Q: The target is a CYTH domain-containing protein from Rhodoblastus, possibly just one domain of it: MNVEIERKFLLRTNDWRAEVVDVERYRDGLIAETGCGKVRVRLADSFASLTVKSPATGLARHEFEYPISRSDAELMLTTMCGDMVAQKLRHRVIHEGFEWTVDVYEKRLAGIALAEIELDHEDQHIPLPPWVGAEVTGDARFHKRNMMRLSLASAAPLTVEDLLGLAFLAHA

The starting minibinder is: QSPLSLALEAFQEMMLEMLDSGDYNWSRDEMEKYLKDYFRAAYGGGDDDGDDSDDSFDGFNFDSFLDFALDILEDFLNQ

Backbone model:
């Protein structure tokens, strides 16, 4: 299956931490991007992968993920991504039988955290946990590429409040 | 006000001007000038604006910010 359908949210509280069932650190590097897609390398504690993604259409996108060796991933991260390497702790969270991910960014994006849930179809109804805040699905302010590029402009940490200050761009 | 916060404020104002005029064909150079003028007004250094080497603002990387701004603008225009 090569279609990913997901919704993305800000976090209103930290109460999700009580429902965490797994945590894994990811280093994600952007190797290439065009108007038609992007290529990303990921090195995690338990695996490494090369991922090709299309742009989203609505909630959905094509995603192709290929396992690669950890040594290849490390070399790609250090030589082929430049400064476009993000690090995060991915928490797997189970709420009312639904699996969420909560990504807490580290290093350059420290202070940013986002919740995501993958859907079976675009019209799927899900119970929203009380710790979920505003939906930011498709919001360019919270695309990883854009956050990473902005973080390179200053040594000061980027905050969610900084991004929300571009309120004009909400739902753009 | 931090340089990052100021830059985001300037970009918000720039986008509002584009929306109001309907003209989104700003060059990178025009965006850079707008941003640097905004910084100069905020920090009170409103002298000659022809030399980029004099515009050090706590190590703020204007090229990185402009890359971000252009990506945002491109995403906005592809809606």
């Amino acid at each position: 299956m090569n279609v990913e359908i997901e919704r993305k949210f800000l976090l209103r509280t930290n109460d999700w931490r009580a429902e965490v069932v797994d945590v894994e650190r990811y280093r994600d590097g952007l190797i290439a991007e065009t108007g038609c897609g992007k290529v990303r390398v990921r090195l995690a504690d338990s695996f490494a992968s090369l991922t090709v993604k299309s742009p989203a259409t609505g909630l959905a996108r094509h995603e192709f993920e290929y396992p690669i060796s950890r040594s290849d991933a490390e070399l790609m991260l250090t030589t082929m991504c430049g400064d476009m390497v993000a690090q995060k702790l991915r928490h797997r969270v189970i709420h009312e039988g639904f699996e969420w991910t909560v990504d807490v960014y580290e290093k350059r994006l420290a202070g940013i955290a986002l919740a995501e849930i993958e859907l079976d179809h675009e019209d799927q109804h899900i119970p929203l946990p009380p710790w979920v805040g505003a939906e930011v699905t498709g919001d360019a302010r919270f695309h990883k590429r854009n956050m990473m590029r902005l973080s390179l402009a200053s040594a000061a940490p980027l905050t969610v409040e900084d991004l929300l200050g571009l309120a004009f761009l909400a739902h753009a | 006000q931090s340089p990052l916060s100021l830059a985001l404020e300037a970009f918000q104002e720039m986008m509002l001007e584009m929306l109001d005029s309907g003209d989104y064909n700003w060059s990178r150079d025009e965006m850079e000038k707008y941003l640097k003028d905004y910084f100069r007004a905020a920090y009170g250094g409103g002298d000659d604006d022809g030399d980029d080497s004099d515009d050090s603002f706590d190590g703020f990387n204007f090229d990185s910010f402009l890359d971000f701004a252009l990506d945002i603008l491109e995403d906005f225009l592809n809606q």

A: All structures and binding outcomes here are computed predictions, with no assay behind them.

Q: The first candidate is D71R. In helix 3 of the binder, Asp71 lies against the target's Arg145 and Arg149 and forms salt bridges with both. What does reversing its charge do?

A: Predicted binding is about the same. Arg71 sits close to those like charges but finds a salt bridge with the target's Glu33, which may offset the cost. The binder's Leu4 also loses contact with the target's Leu158. The starting design remains the template, the best so far, on which each candidate is built.

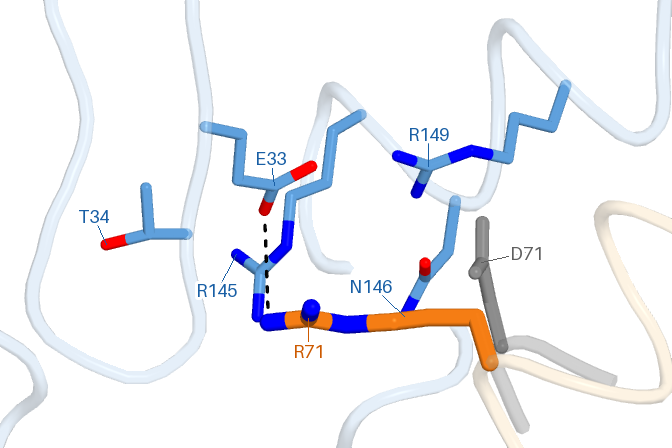
D71R near the target's Glu33, Arg145 and Arg149, with the old side chain gray, the new one orange and target residues blue. Each close-up shows one of several predicted models, with close polar atoms joined by dashes; some don't hold up in repeat predictions, and the text doesn't count them.

Q: What about M15V, in helix 1, where Met15 rests on the target's Phe168?

A: It is predicted to boost binding, and joins the template. Val15 touches the same ring, so the contacts don't explain the gain. Possibly a short, rigid side chain gives up less freedom on binding than methionine.

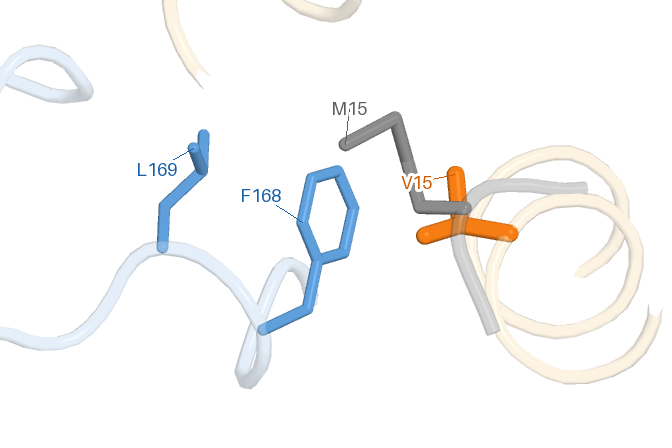
M15V beside the target's Phe168 and Leu169.

Q: Also in helix 1, Leu8 contacts the target's Leu150, Asp162 and Leu166. How does L8I fare?

A: Predicted binding is stronger, so Ile8 is carried forward. It keeps Asp162 and Leu166 and trades Leu150 for Gly165, while the binder's Phe60 loses the target's Ser154. Branching nearer the backbone may fit better against the surface that glycine leaves open.

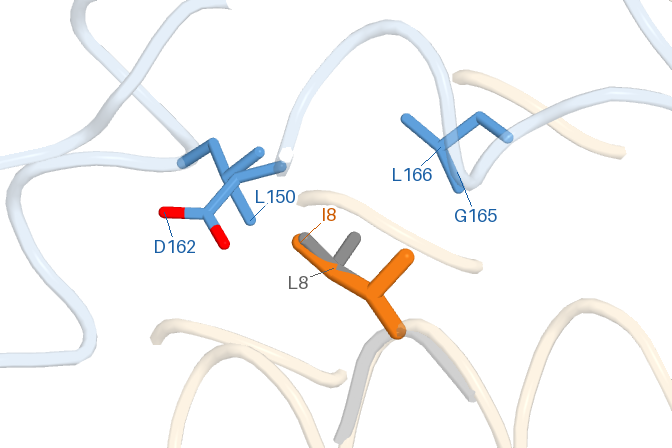
L8I among the target's Leu150, Asp162, Gly165 and Leu166.

Q: In the template, Phe11 of helix 1 sits against the target's Leu166 and Phe168. What happens with F11K?

A: Predicted binding is far weaker, and the substitution is dropped. No reliable bound arrangement emerges, so new contacts can't be described. Replacing an aromatic ring with a charged chain probably suits this hydrophobic patch poorly.

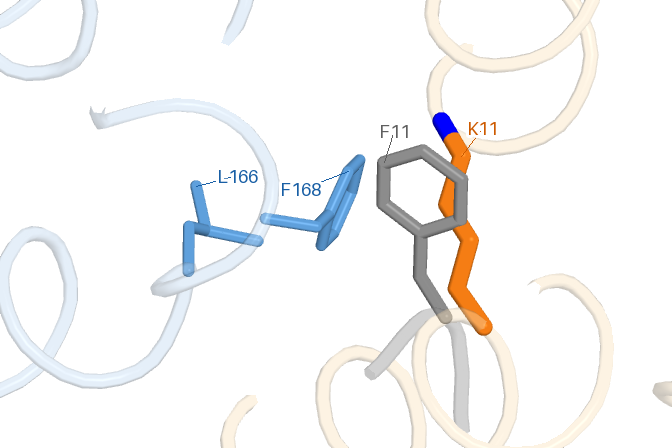
F11K with the target's Leu166 and Phe168.

Q: Ile72, in helix 3, touches the target's Asn146, Phe168 and Leu169. And I72V?

A: It makes little difference to predicted binding, and Ile72 stays. The shorter valine reaches only Leu169. The binder's Asp71 and Phe76 lose some packing too, but its Asp75 gains a salt bridge with the target's Arg145, perhaps compensating.

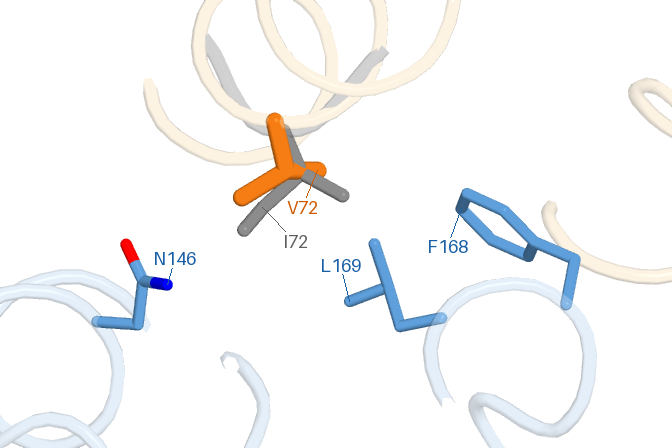
I72V next to the target's Asn146, Phe168 and Leu169.

Q: Further along that helix, Phe76 lies on the target's Phe168 and Leu169. What does F76D do?

A: It is predicted to diminish binding sharply, so the template keeps Phe76. Asp76 touches only the target's Ala170, and the binder's Gln12, Asp71 and Ile72 each lose some packing. A small, charged group likely cannot cover the nonpolar surface that the ring did.

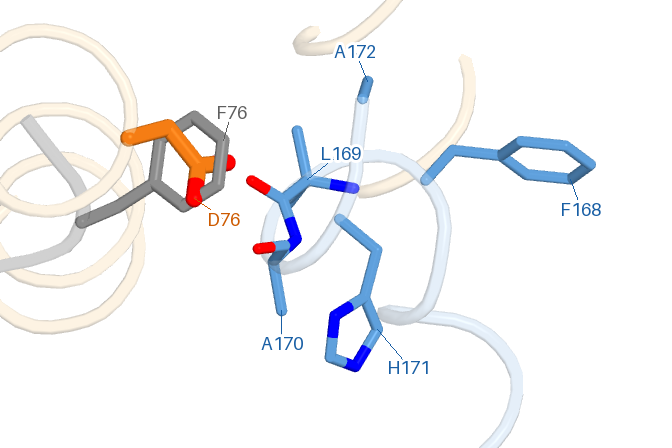
F76D by the target's stretch from Phe168 to Ala172.

Q: Back at Asp71, with its salt bridges to the target's Arg145 and Arg149 and its packing against Arg149, how does D71E compare?

A: Predicted binding is essentially unchanged, and it isn't adopted. Glu71 keeps both salt bridges without the packing, so a longer reach for the same charge seems to add nothing.

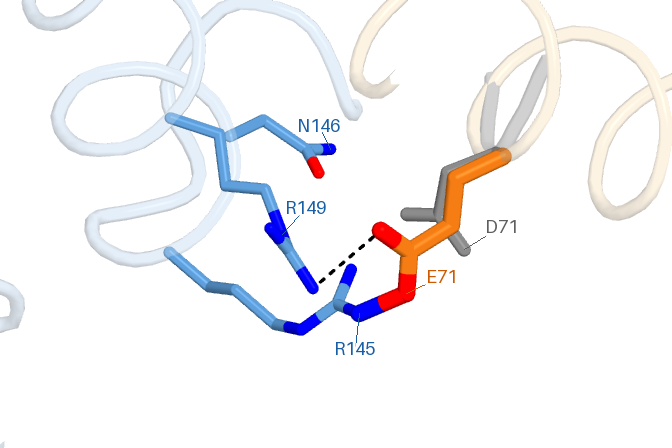
D71E facing the target's Arg145, Asn146 and Arg149.

Q: And D71M, which puts an uncharged side chain in place of that same salt-bridging aspartate?

A: Predicted binding is stronger, and Met71 enters the template. It lies against the target's Arg145, Asn146 and Arg149. The binder's Asp75 now pairs with Arg145, and its Gly59 gains a backbone hydrogen bond to the target's Ala155, although Phe76 loses Leu169. Since aspartate, glutamate and arginine fare alike at position 71, nonpolar packing along the target's arginines may matter more than charge.

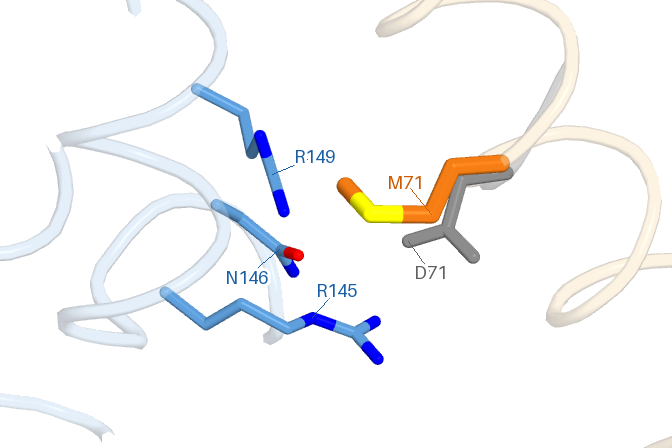
D71M alongside the target's Arg145, Asn146 and Arg149.

Q: Met14, in helix 1, has no consistent contact with the target. What comes of M14L?

A: Predicted binding holds level, and Met14 stays. Leu14 makes no lasting contact either, as might be expected of a conservative swap away from the interface.

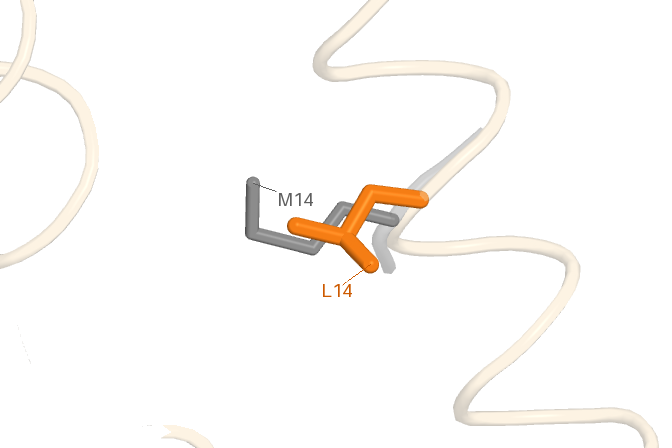
M14L, with no target residue near enough to draw.

Q: Gln12, in the same helix, nestles against the target's Ala167 and Phe168 and hydrogen-bonds to their backbone. How about Q12R?

A: This candidate is predicted to diminish binding and is set aside. Arg12 still touches Phe168, but bonds to the backbone of Gly165 instead, and the binder's Leu4 picks up the target's Asp162. Glutamine's amide can both donate and accept hydrogen bonds, whereas arginine's longer side chain only donates, which may match this backbone less well.

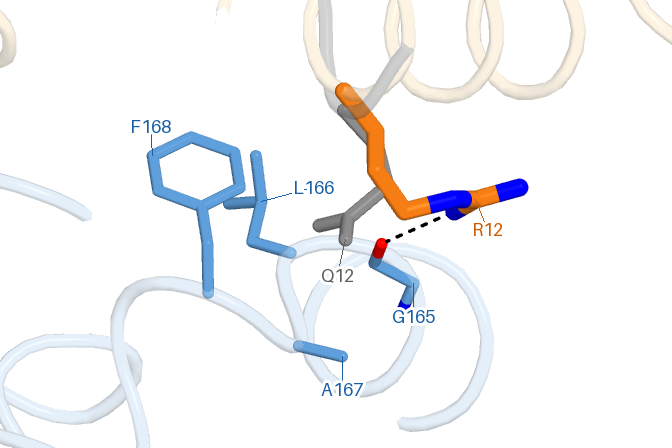
Q12R near the target's Gly165, Leu166, Ala167 and Phe168.

Q: Phe76 now contacts just the target's Phe168. What is the effect of F76Y?

A: There is no real change in predicted binding, so Phe76 remains. Tyr76 rests on Phe168 as well. Set beside the aspartate result, this suggests that the ring matters and an added hydroxyl is merely tolerated.

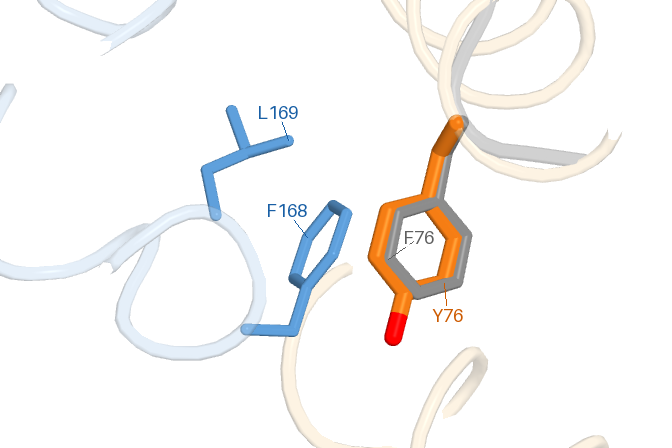
F76Y beside the target's Phe168 and Leu169.

Q: What about I72H, where isoleucine still meets the target's Asn146, Phe168 and Leu169?

A: Predicted binding is much weaker, and Ile72 is retained. The complex has no dependable model from which to read contacts. Given that valine is tolerated, this spot probably favors a compact aliphatic group over a wider, polar ring.

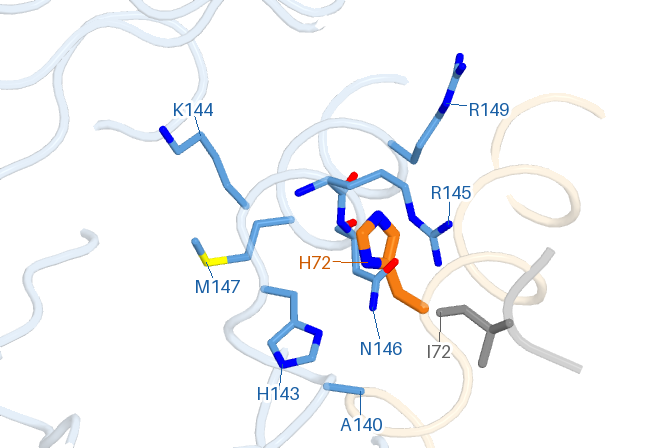
I72H overlaid on the template's pose, with the target's Ala140, His143 through Met147, and Arg149.

Q: Ser64, in helix 3, touches the target's Leu152 and Ala153. How does S64A do?

A: Predicted binding is much as before, and the template keeps serine. Ala64 touches the same residues, so the hydroxyl appears dispensable.

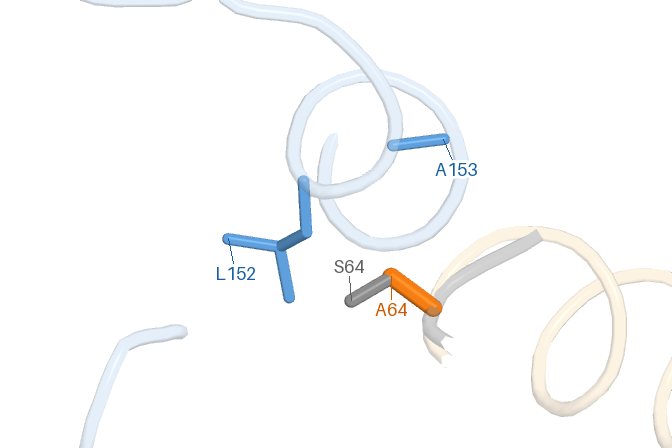
S64A next to the target's Leu152 and Ala153.

Q: A turn along, Phe68 sits among the target's Asn146, Arg149, Leu150 and Leu166. What follows from F68M?

A: It is predicted to diminish binding greatly and is not kept. Met68 holds only Arg149 and Leu150. The binder's Phe60 regains the target's Ser154, but Gly59 loses its hydrogen bond to Ala155, Asn61 its packing on Ala153, and Ser64 its contact with Leu152. The broad ring probably fills this site and steadies the neighboring loop in a way methionine cannot.

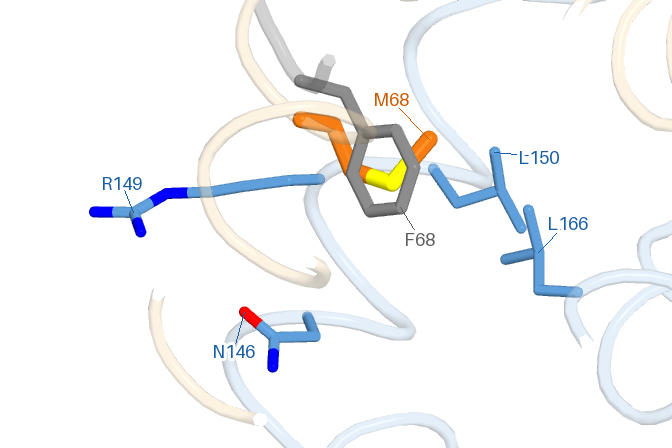
F68M amid the target's Asn146, Arg149, Leu150 and Leu166.

Q: In that binder loop, Asn61 lies against the target's Ala153, with a hydrogen bond between their backbones. And N61D?

A: Predicted binding stays about level, so Asn61 remains. Asp61 keeps both interactions, presumably because it is similar in shape and the bond doesn't involve the side chain.

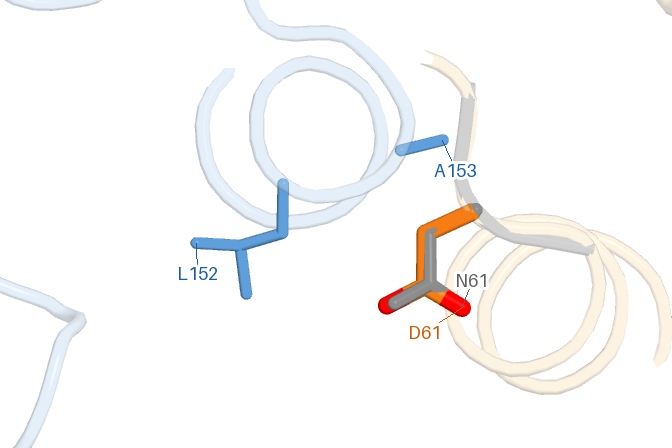
N61D by the target's Leu152 and Ala153.

Q: Which design is best overall?

A: The one carrying L8I/M15V/D71M. Its predicted binding is far stronger than the starting design's, and its interface is modelled with confidence.

Its sequence is: QSPLSLAIEAFQEMVLEMLDSGDYNWSRDEMEKYLKDYFRAAYGGGDDDGDDSDDSFDGFNFDSFLDFALMILEDFLNQ

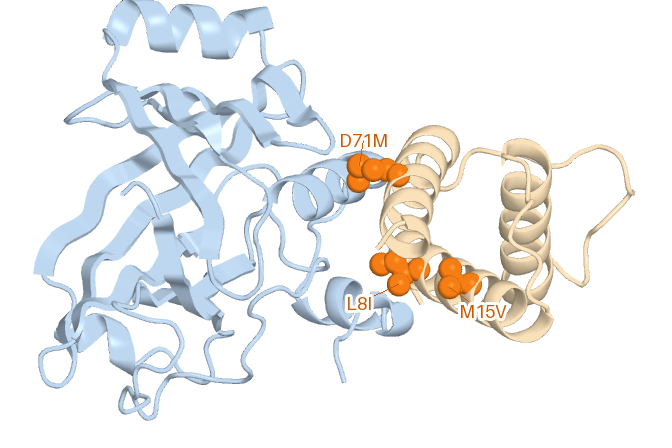
The whole final complex, with the target pale blue, the binder pale orange and the side chains that differ from the start as orange spheres.

Q: What does this target want from a binder?

A: The predictions favor mainly nonpolar cover for the target's Leu150, Leu166, Phe168 and Leu169. On the binder, that means aromatic rings at 11, 68 and 76, where tyrosine also serves at 76, and branched aliphatic side chains: isoleucine at 8, valine at 15, and isoleucine or valine at 72. Beside the target's Arg145 and Arg149, methionine at 71 is favored over the charged residues tried, with the binder's Asp75 supplying a salt bridge.

Glutamine at 12 suits the target's backbone at Ala167 and Phe168, while the binder's loop at 59 and 61 bonds backbone to backbone with Ala155 and Ala153. Positions 14, 61 and 64 tolerate conservative swaps. The substitutions to avoid, all predicted to diminish binding, are lysine at 11, arginine at 12, methionine at 68, histidine at 72 and aspartate at 76.